# Side-chain swaps in a minibinder against an HD/PDEase domain

The target was an HD/PDEase domain-containing protein from Secundilactobacillus similis.

Target sequence: MTHAQIAALPLTLTAQQFATCVHANQHRKGKPKMPFVTHLVAVTEWLKLWTDNDETLIAVGWLHDTVEDTETTLTDLERRFGSVIRDLVAAETENKFGHVDEVGTWRSRKLDQIARLAHEAEQEPQILYVALADKTANIQEMVTDYQQVGDTLWIRFNSSREDQHWYYQRFATLIGNSVIGHNQPDIIQPLKTALDILWR

Starting binder sequence: MELTEEGRENLLDVLAGPKLSPAMNEYRAQPAQMFNASELEKAIAIVEEEAKKDPEPNPYRDQALEILRKALEEKKKAEQ

In silico complex, binder last:
């Protein structure tokens, strides 16, 4: 079958294929260094579960790191997937520019991130599903790493173990106070379980 | 969209290893279509070698092999 003979893929498979290609050279931090797509599979599985297979949110799950981590632009995403997906990915993108490394700068960037998510969630609460899926996948990977390397896990972060604890607690509070947390009270439980493992 | 040679090699490793789960197997079905018969045979050989190390049969590894073998058969048919 030639490329010209392939029928158009559904939205989620198109997003999966795009993310697979643009992240192909990327690996997760950790040991062993897993292919980056393993993170995307974890994120999209949470989204399938929590949103009852919402195709737009699953596609955003595949795409959510493409602008941050690859040469993909928001214009590329709009052209390929439309403005709704472009805007949801933009909402997930962490802004690391404009800050100078100083004591306390990491926490101020994370507070800004949380405030932006809270503000954007007032208009588009669905963004919180993506943010929660990403954080849940990340912290569960951290649990797995901790089981293999213990406290050596913390060396790979720009922040302390205590800063990471603070961040995940603040994020959990955001979700708990949100529309999605009220509508699905147990949605936060996987993240809280991982929190309890890492910071006993 | 185009893959570099390194990108193709990394994706071949995704097909052949290392994470085994129903979700990863479902994922594998799509990128398996991006490879030719020779590349799929290489991935299958890697998975078969890993299977020899399993203390017991692993159904998720068996599923991964089935997906790769189906993709190989489709590529061989397309080449006729």

Every structure and binding outcome here was computed; none was measured.

## Design 1

Leu11→Glu + Gln30→Met + Ala78→Leu was far inferior to the starting binder by the score. No reliable pose emerged. Leu11, in the binder's first helix, had rested on target Thr20, and Gln30, in its second, on target Gln17; Ala78 had no stable contact. A charge replacing a packed leucine may have been costly, but the swaps were not separated. The starting binder remained the current lead.

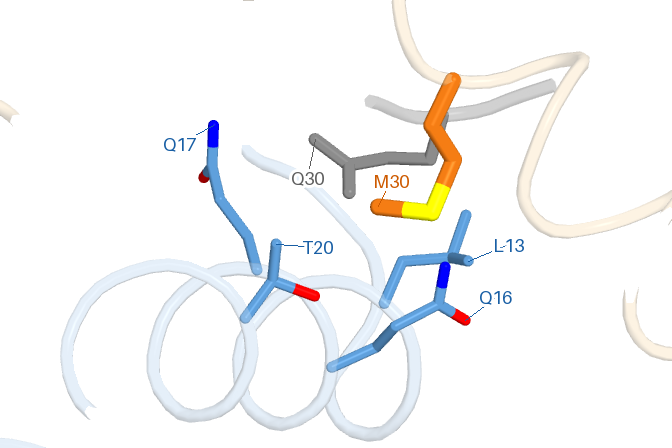
Gln30→Met, laid onto the earlier pose, with the old side chain gray, the new one orange and target Leu13, Gln16, Gln17 and Thr20 blue. Only one of the repeated predictions is pictured each time, with dashes for its possible hydrogen bonds; only those that persist from model to model count as bonds in the text.

## Design 2

Gly7→Ala + Lys19→Phe + Leu20→Tyr was predicted to boost binding, and became the current lead. In the binder's loop, Lys19 had lain against target Met34 and Thr38, while Phe19 also reached Pro35. An aromatic ring plausibly suited this largely nonpolar patch, although no swap can be credited alone. Ala7 kept glycine's backbone hydrogen bond to target Asn25, and neither residue at binder position 20 steadily touched the target.

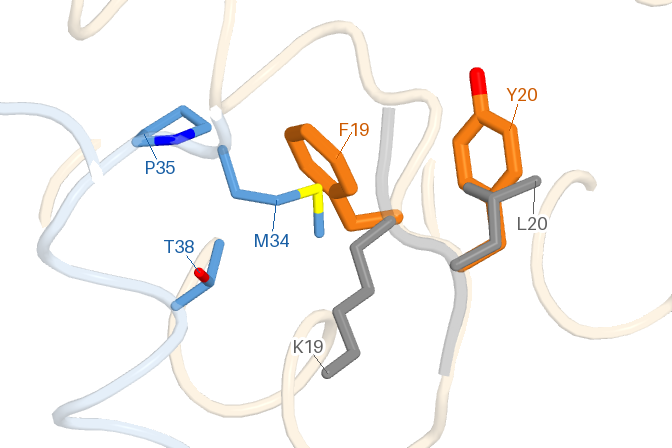
Lys19→Phe + Leu20→Tyr, with target Met34, Pro35 and Thr38.

## Design 3

With Leu11→Phe + Gln30→Met, the design was far inferior to the current lead by the score. Phe11 added target Val37 to leucine's partners, Thr20 and Ala24. Met30 packed against target Gln16 and Gln17 but lacked glutamine's hydrogen bond to Gln16. The hydrogen bonds from binder Ala7 to target Asn25 and binder Asn10 to the target's Ala24 backbone also disappeared, suggesting that the bulkier ring displaced the first helix.

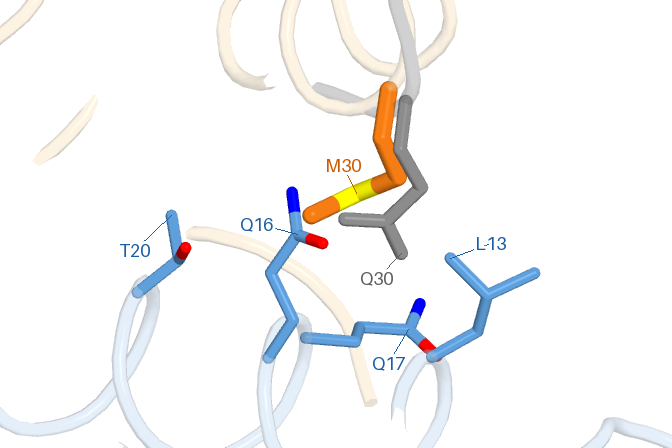
Gln30→Met, with target Leu13, Gln16, Gln17 and Thr20.

## Design 4

Gln30→Thr alone was predicted to diminish binding sharply. Gln30 had hydrogen-bonded to target Gln16 and leaned on Gln17, whereas the variant could not be placed with confidence. Threonine is polar but shorter, and perhaps could not reach these partners from this lead's geometry.

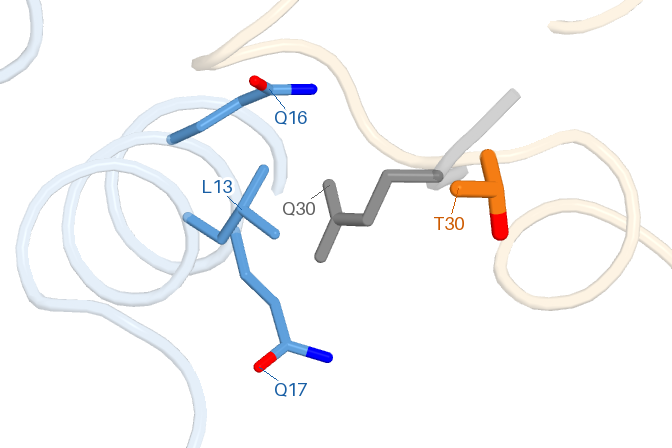
Gln30→Thr, laid onto the earlier pose, with target Leu13, Gln16 and Gln17.

## Design 5

The pair Glu6→Arg + Glu26→Val proved far inferior by the score, and left the pose uncertain. Binder Glu6 had packed against target Asn25. Glu26, in the second helix, had formed a salt bridge with target Lys48 while lying near the like-charged Glu45. Valine removed both attraction and possible repulsion; the bridge may have mattered more, though Arg6 could also have been responsible.

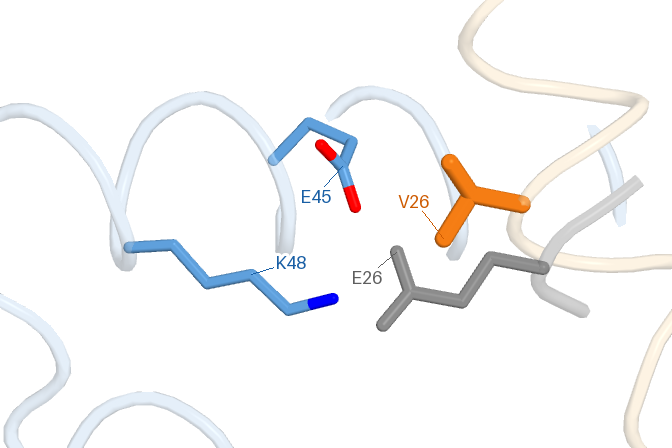
Glu26→Val, with target Glu45 and Lys48.

## Design 6

For Tyr27→Met, the prediction was greatly diminished binding. No dependable pose remained. From the second helix, Tyr27 had packed against target Gln16, Val37, Val41 and Trp62, hydrogen-bonding to Thr20 and, through a backbone interaction, to Gln16. Flexible methionine offered neither a broad ring nor a hydroxyl, and probably could not replace this anchor.

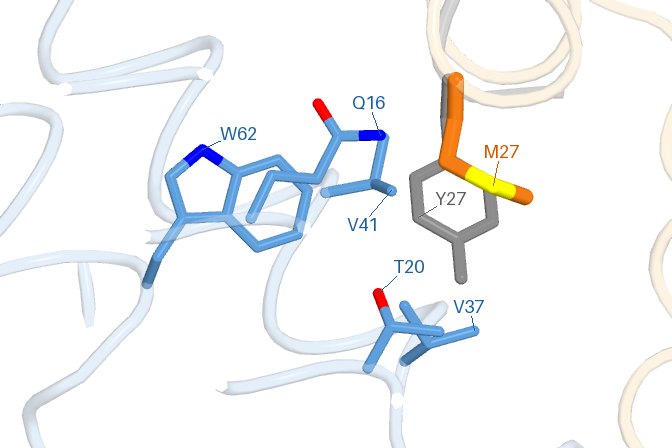
Tyr27→Met, with target Gln16, Thr20, Val37, Val41 and Trp62.

## Design 7

Met1→Val was inferior to the current lead by the score. The binder's N-terminal methionine had covered target Phe18, Cys21 and Val22, and valine no longer reached Val22. This hydrophobic patch seemed to prefer a long, flexible side chain to one branched near the backbone.

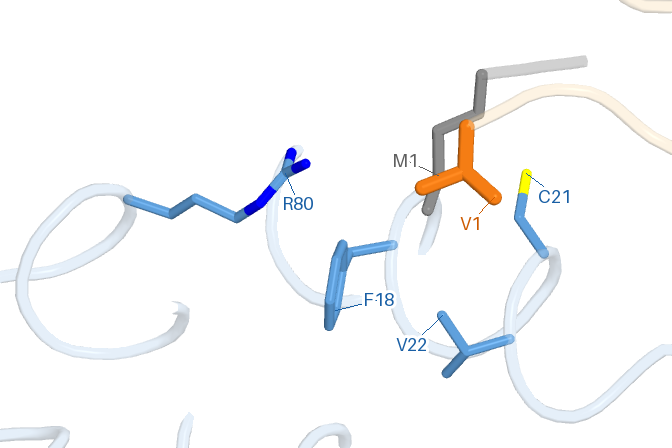
Met1→Val, with target Phe18, Cys21, Val22 and Arg80.

## Design 8

Together, Met1→Ile + Thr4→Asn + Asn10→Thr were predicted to diminish binding. Ile1 retained only target Cys21, while Asn4, like threonine, merely grazed target Asn25. Thr10 packed on target Ala24 but lost asparagine's hydrogen bond to its backbone. Farther along, binder Pro18 gained target Met34, but Phe19 left Met34 and Pro35, and binder Met24 left Val41. Shorter reach at positions 1 and 10 may have unsettled the wider interface.

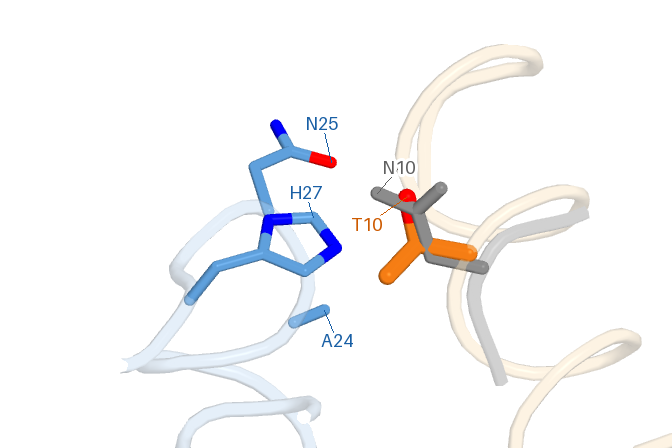
Asn10→Thr, with target Ala24, Asn25 and His27.

## Design 9

Phe19→Leu + Met24→Ile + Tyr27→Phe came out far inferior by the score. No convincing pose was found, despite the conservative chemistry. Leu19 removed the ring from target Met34, Pro35 and Thr38; Ile24 replaced the flexible chain lying on Thr38 and Val41; Phe27 lacked a hydroxyl to offer Thr20. Any of these could have contributed, and hydrophobicity alone seemed insufficient.

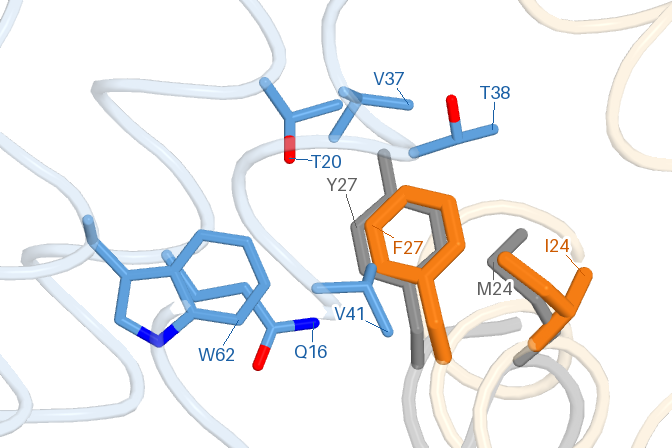
Met24→Ile + Tyr27→Phe, with target Gln16, Thr20, Val37, Thr38, Val41 and Trp62.

## Design 10

Pro31→Leu was superior by the score and was carried forward as the current lead. The contacts did not explain why. Proline had only brushed target Gln16, leucine only brushed Thr20, and the backbone hydrogen bond between binder Tyr27 and target Gln16 was lost. Removing proline's constraint may have let the second helix settle differently.

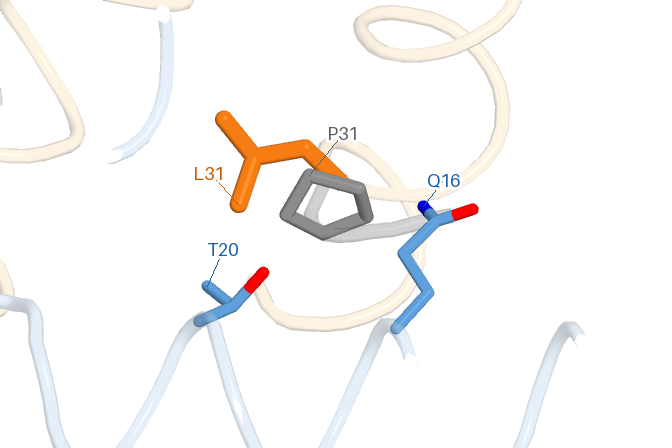
Pro31→Leu, with target Gln16 and Thr20.

## Design 11

Tyr27→His was predicted to diminish binding substantially. Histidine kept target Val41 and Trp62 and formed a hydrogen bond to Glu45, but gave up packing on Gln16 and Val37 and the bond to Thr20. Binder Val14 also lost target Val37. The smaller, more polar ring apparently could not span tyrosine's site.

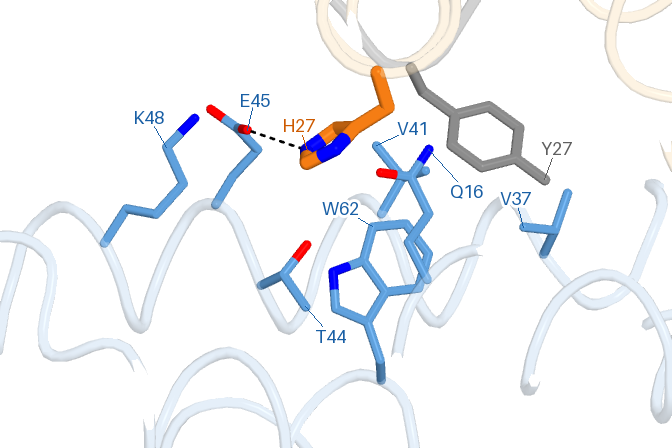
Tyr27→His, with target Gln16, Val37, Val41, Thr44, Glu45, Lys48 and Trp62.

## Design 12

Combining Tyr27→His + Gln30→Thr gave a design far inferior to the current lead by the score. Here His27 hydrogen-bonded to target Gln16 and packed on Thr20, Val37 and Val41, losing Trp62 and the bond to Thr20. Gln30 had rested on target Leu13 in this lead; Thr30 touched Gln16 instead. The binder's own Met34 gained target Cys21. Since histidine alone had fared similarly, losing tyrosine was the likelier cause.

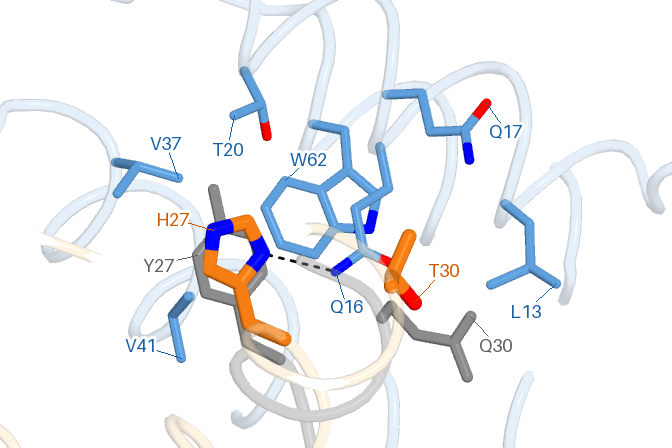
Tyr27→His + Gln30→Thr, with target Leu13, Gln16, Gln17, Thr20, Val37, Val41 and Trp62.

## Design 13

Tyr20→Leu + Gln30→Thr was predicted to boost binding, making it the current lead. Thr30 preserved glutamine's packing on target Leu13 and added a hydrogen bond to Gln16, fitting its methyl and hydroxyl groups. The restored binder Leu20 made no steady contact, though an indirect effect was possible. Unlike Design 4, this design carried Leu20 and Leu31, and unlike Design 12, it kept Tyr27. Threonine's value therefore appeared to depend on its surroundings.

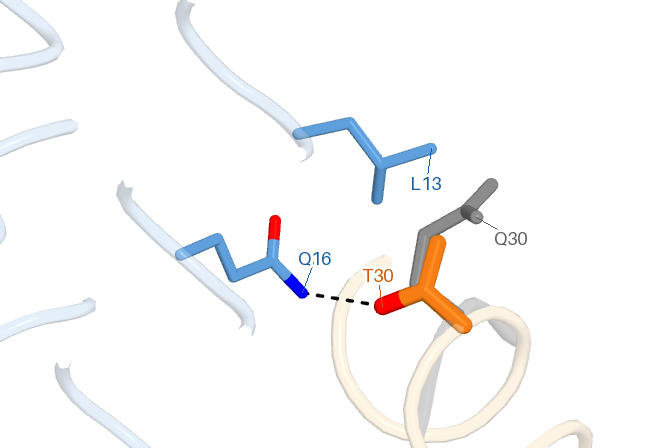
Gln30→Thr, with target Leu13 and Gln16.

## Design 14

Ala7→Asp + Asn10→Ala + Leu11→Thr was inferior by the score. Asp7 packed on target Ala24 and still hydrogen-bonded to Asn25. Ala10 touched both but lacked the bond Asn10 now made to Asn25, and Thr11 scarcely reached leucine's partners, Thr20 and Ala24. Binder Glu6 lost target Asn25, binder Pro18 took over target Met34 and Pro35 from Phe19, and binder Met34 gained target Gln17. The new contacts apparently did not offset the first helix's losses.

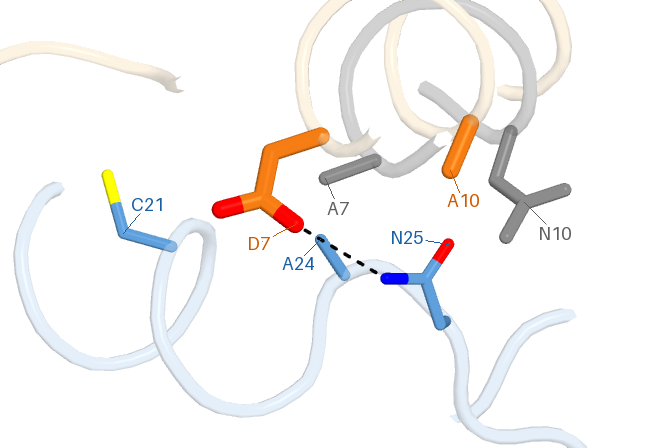
Ala7→Asp + Asn10→Ala, with target Cys21, Ala24 and Asn25.

## Design 15

Leu3→Phe + Leu11→Trp was predicted to diminish binding greatly. Phe3, in the N-terminal loop, lost leucine's contact with target Cys21, and Trp11 kept Ala24 but not Thr20. Binder Met1 also left target Cys21 and Glu6 left Asn25, although binder Met34 gained target Gln17. The larger rings may have pushed this end of the binder away.

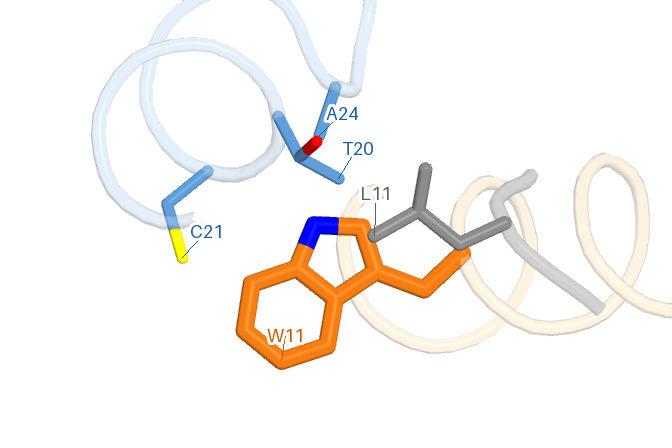
Leu11→Trp, with target Thr20, Cys21 and Ala24.

## What the predictions favor

Design 13 was the overall best, far superior to the start by the score and with a confidently predicted interface. It carried Gly7→Ala + Lys19→Phe + Gln30→Thr + Pro31→Leu.

Final binder sequence: MELTEEARENLLDVLAGPFLSPAMNEYRATLAQMFNASELEKAIAIVEEEAKKDPEPNPYRDQALEILRKALEEKKKAEQ

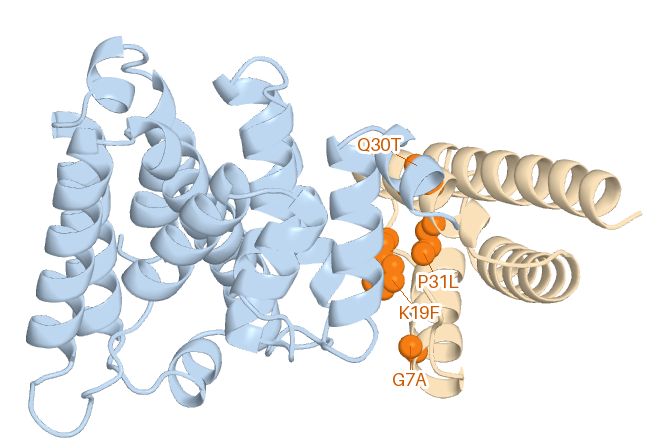
The final complex, with the target pale blue, the binder pale orange and side chains that differ from the start as orange spheres.

The clearest preferences came from single swaps. The predictions favored binder Tyr27, whose ring and hydroxyl suited target Val37, Val41, Trp62 and Thr20; the long Met1 over target Phe18 and Cys21; and leucine over proline at binder position 31.

Evidence elsewhere was less direct. The favored binder placed medium-sized aliphatic Leu3 on target Cys21 and Leu11 on Thr20 and Ala24, with Ala7's backbone and Asn10 hydrogen-bonding to Asn25. Its Val14, aromatic Phe19 and flexible Met24 covered the target surface formed by Met34, Pro35, Val37, Thr38 and Val41. Acidic Glu26 paired with target Lys48. The small, polar Thr30 fitted target Leu13 and Gln16, but was favored only alongside binder Leu20, Tyr27 and Leu31.

The predictions argued against replacing Tyr27, putting a β-branched residue at position 1, or introducing Thr30 without that setting. More tentatively, they disfavored bulky rings at binder positions 3 and 11, polar or charged residues at 11, and the loss of Asn10's hydrogen bond or Glu26's salt bridge.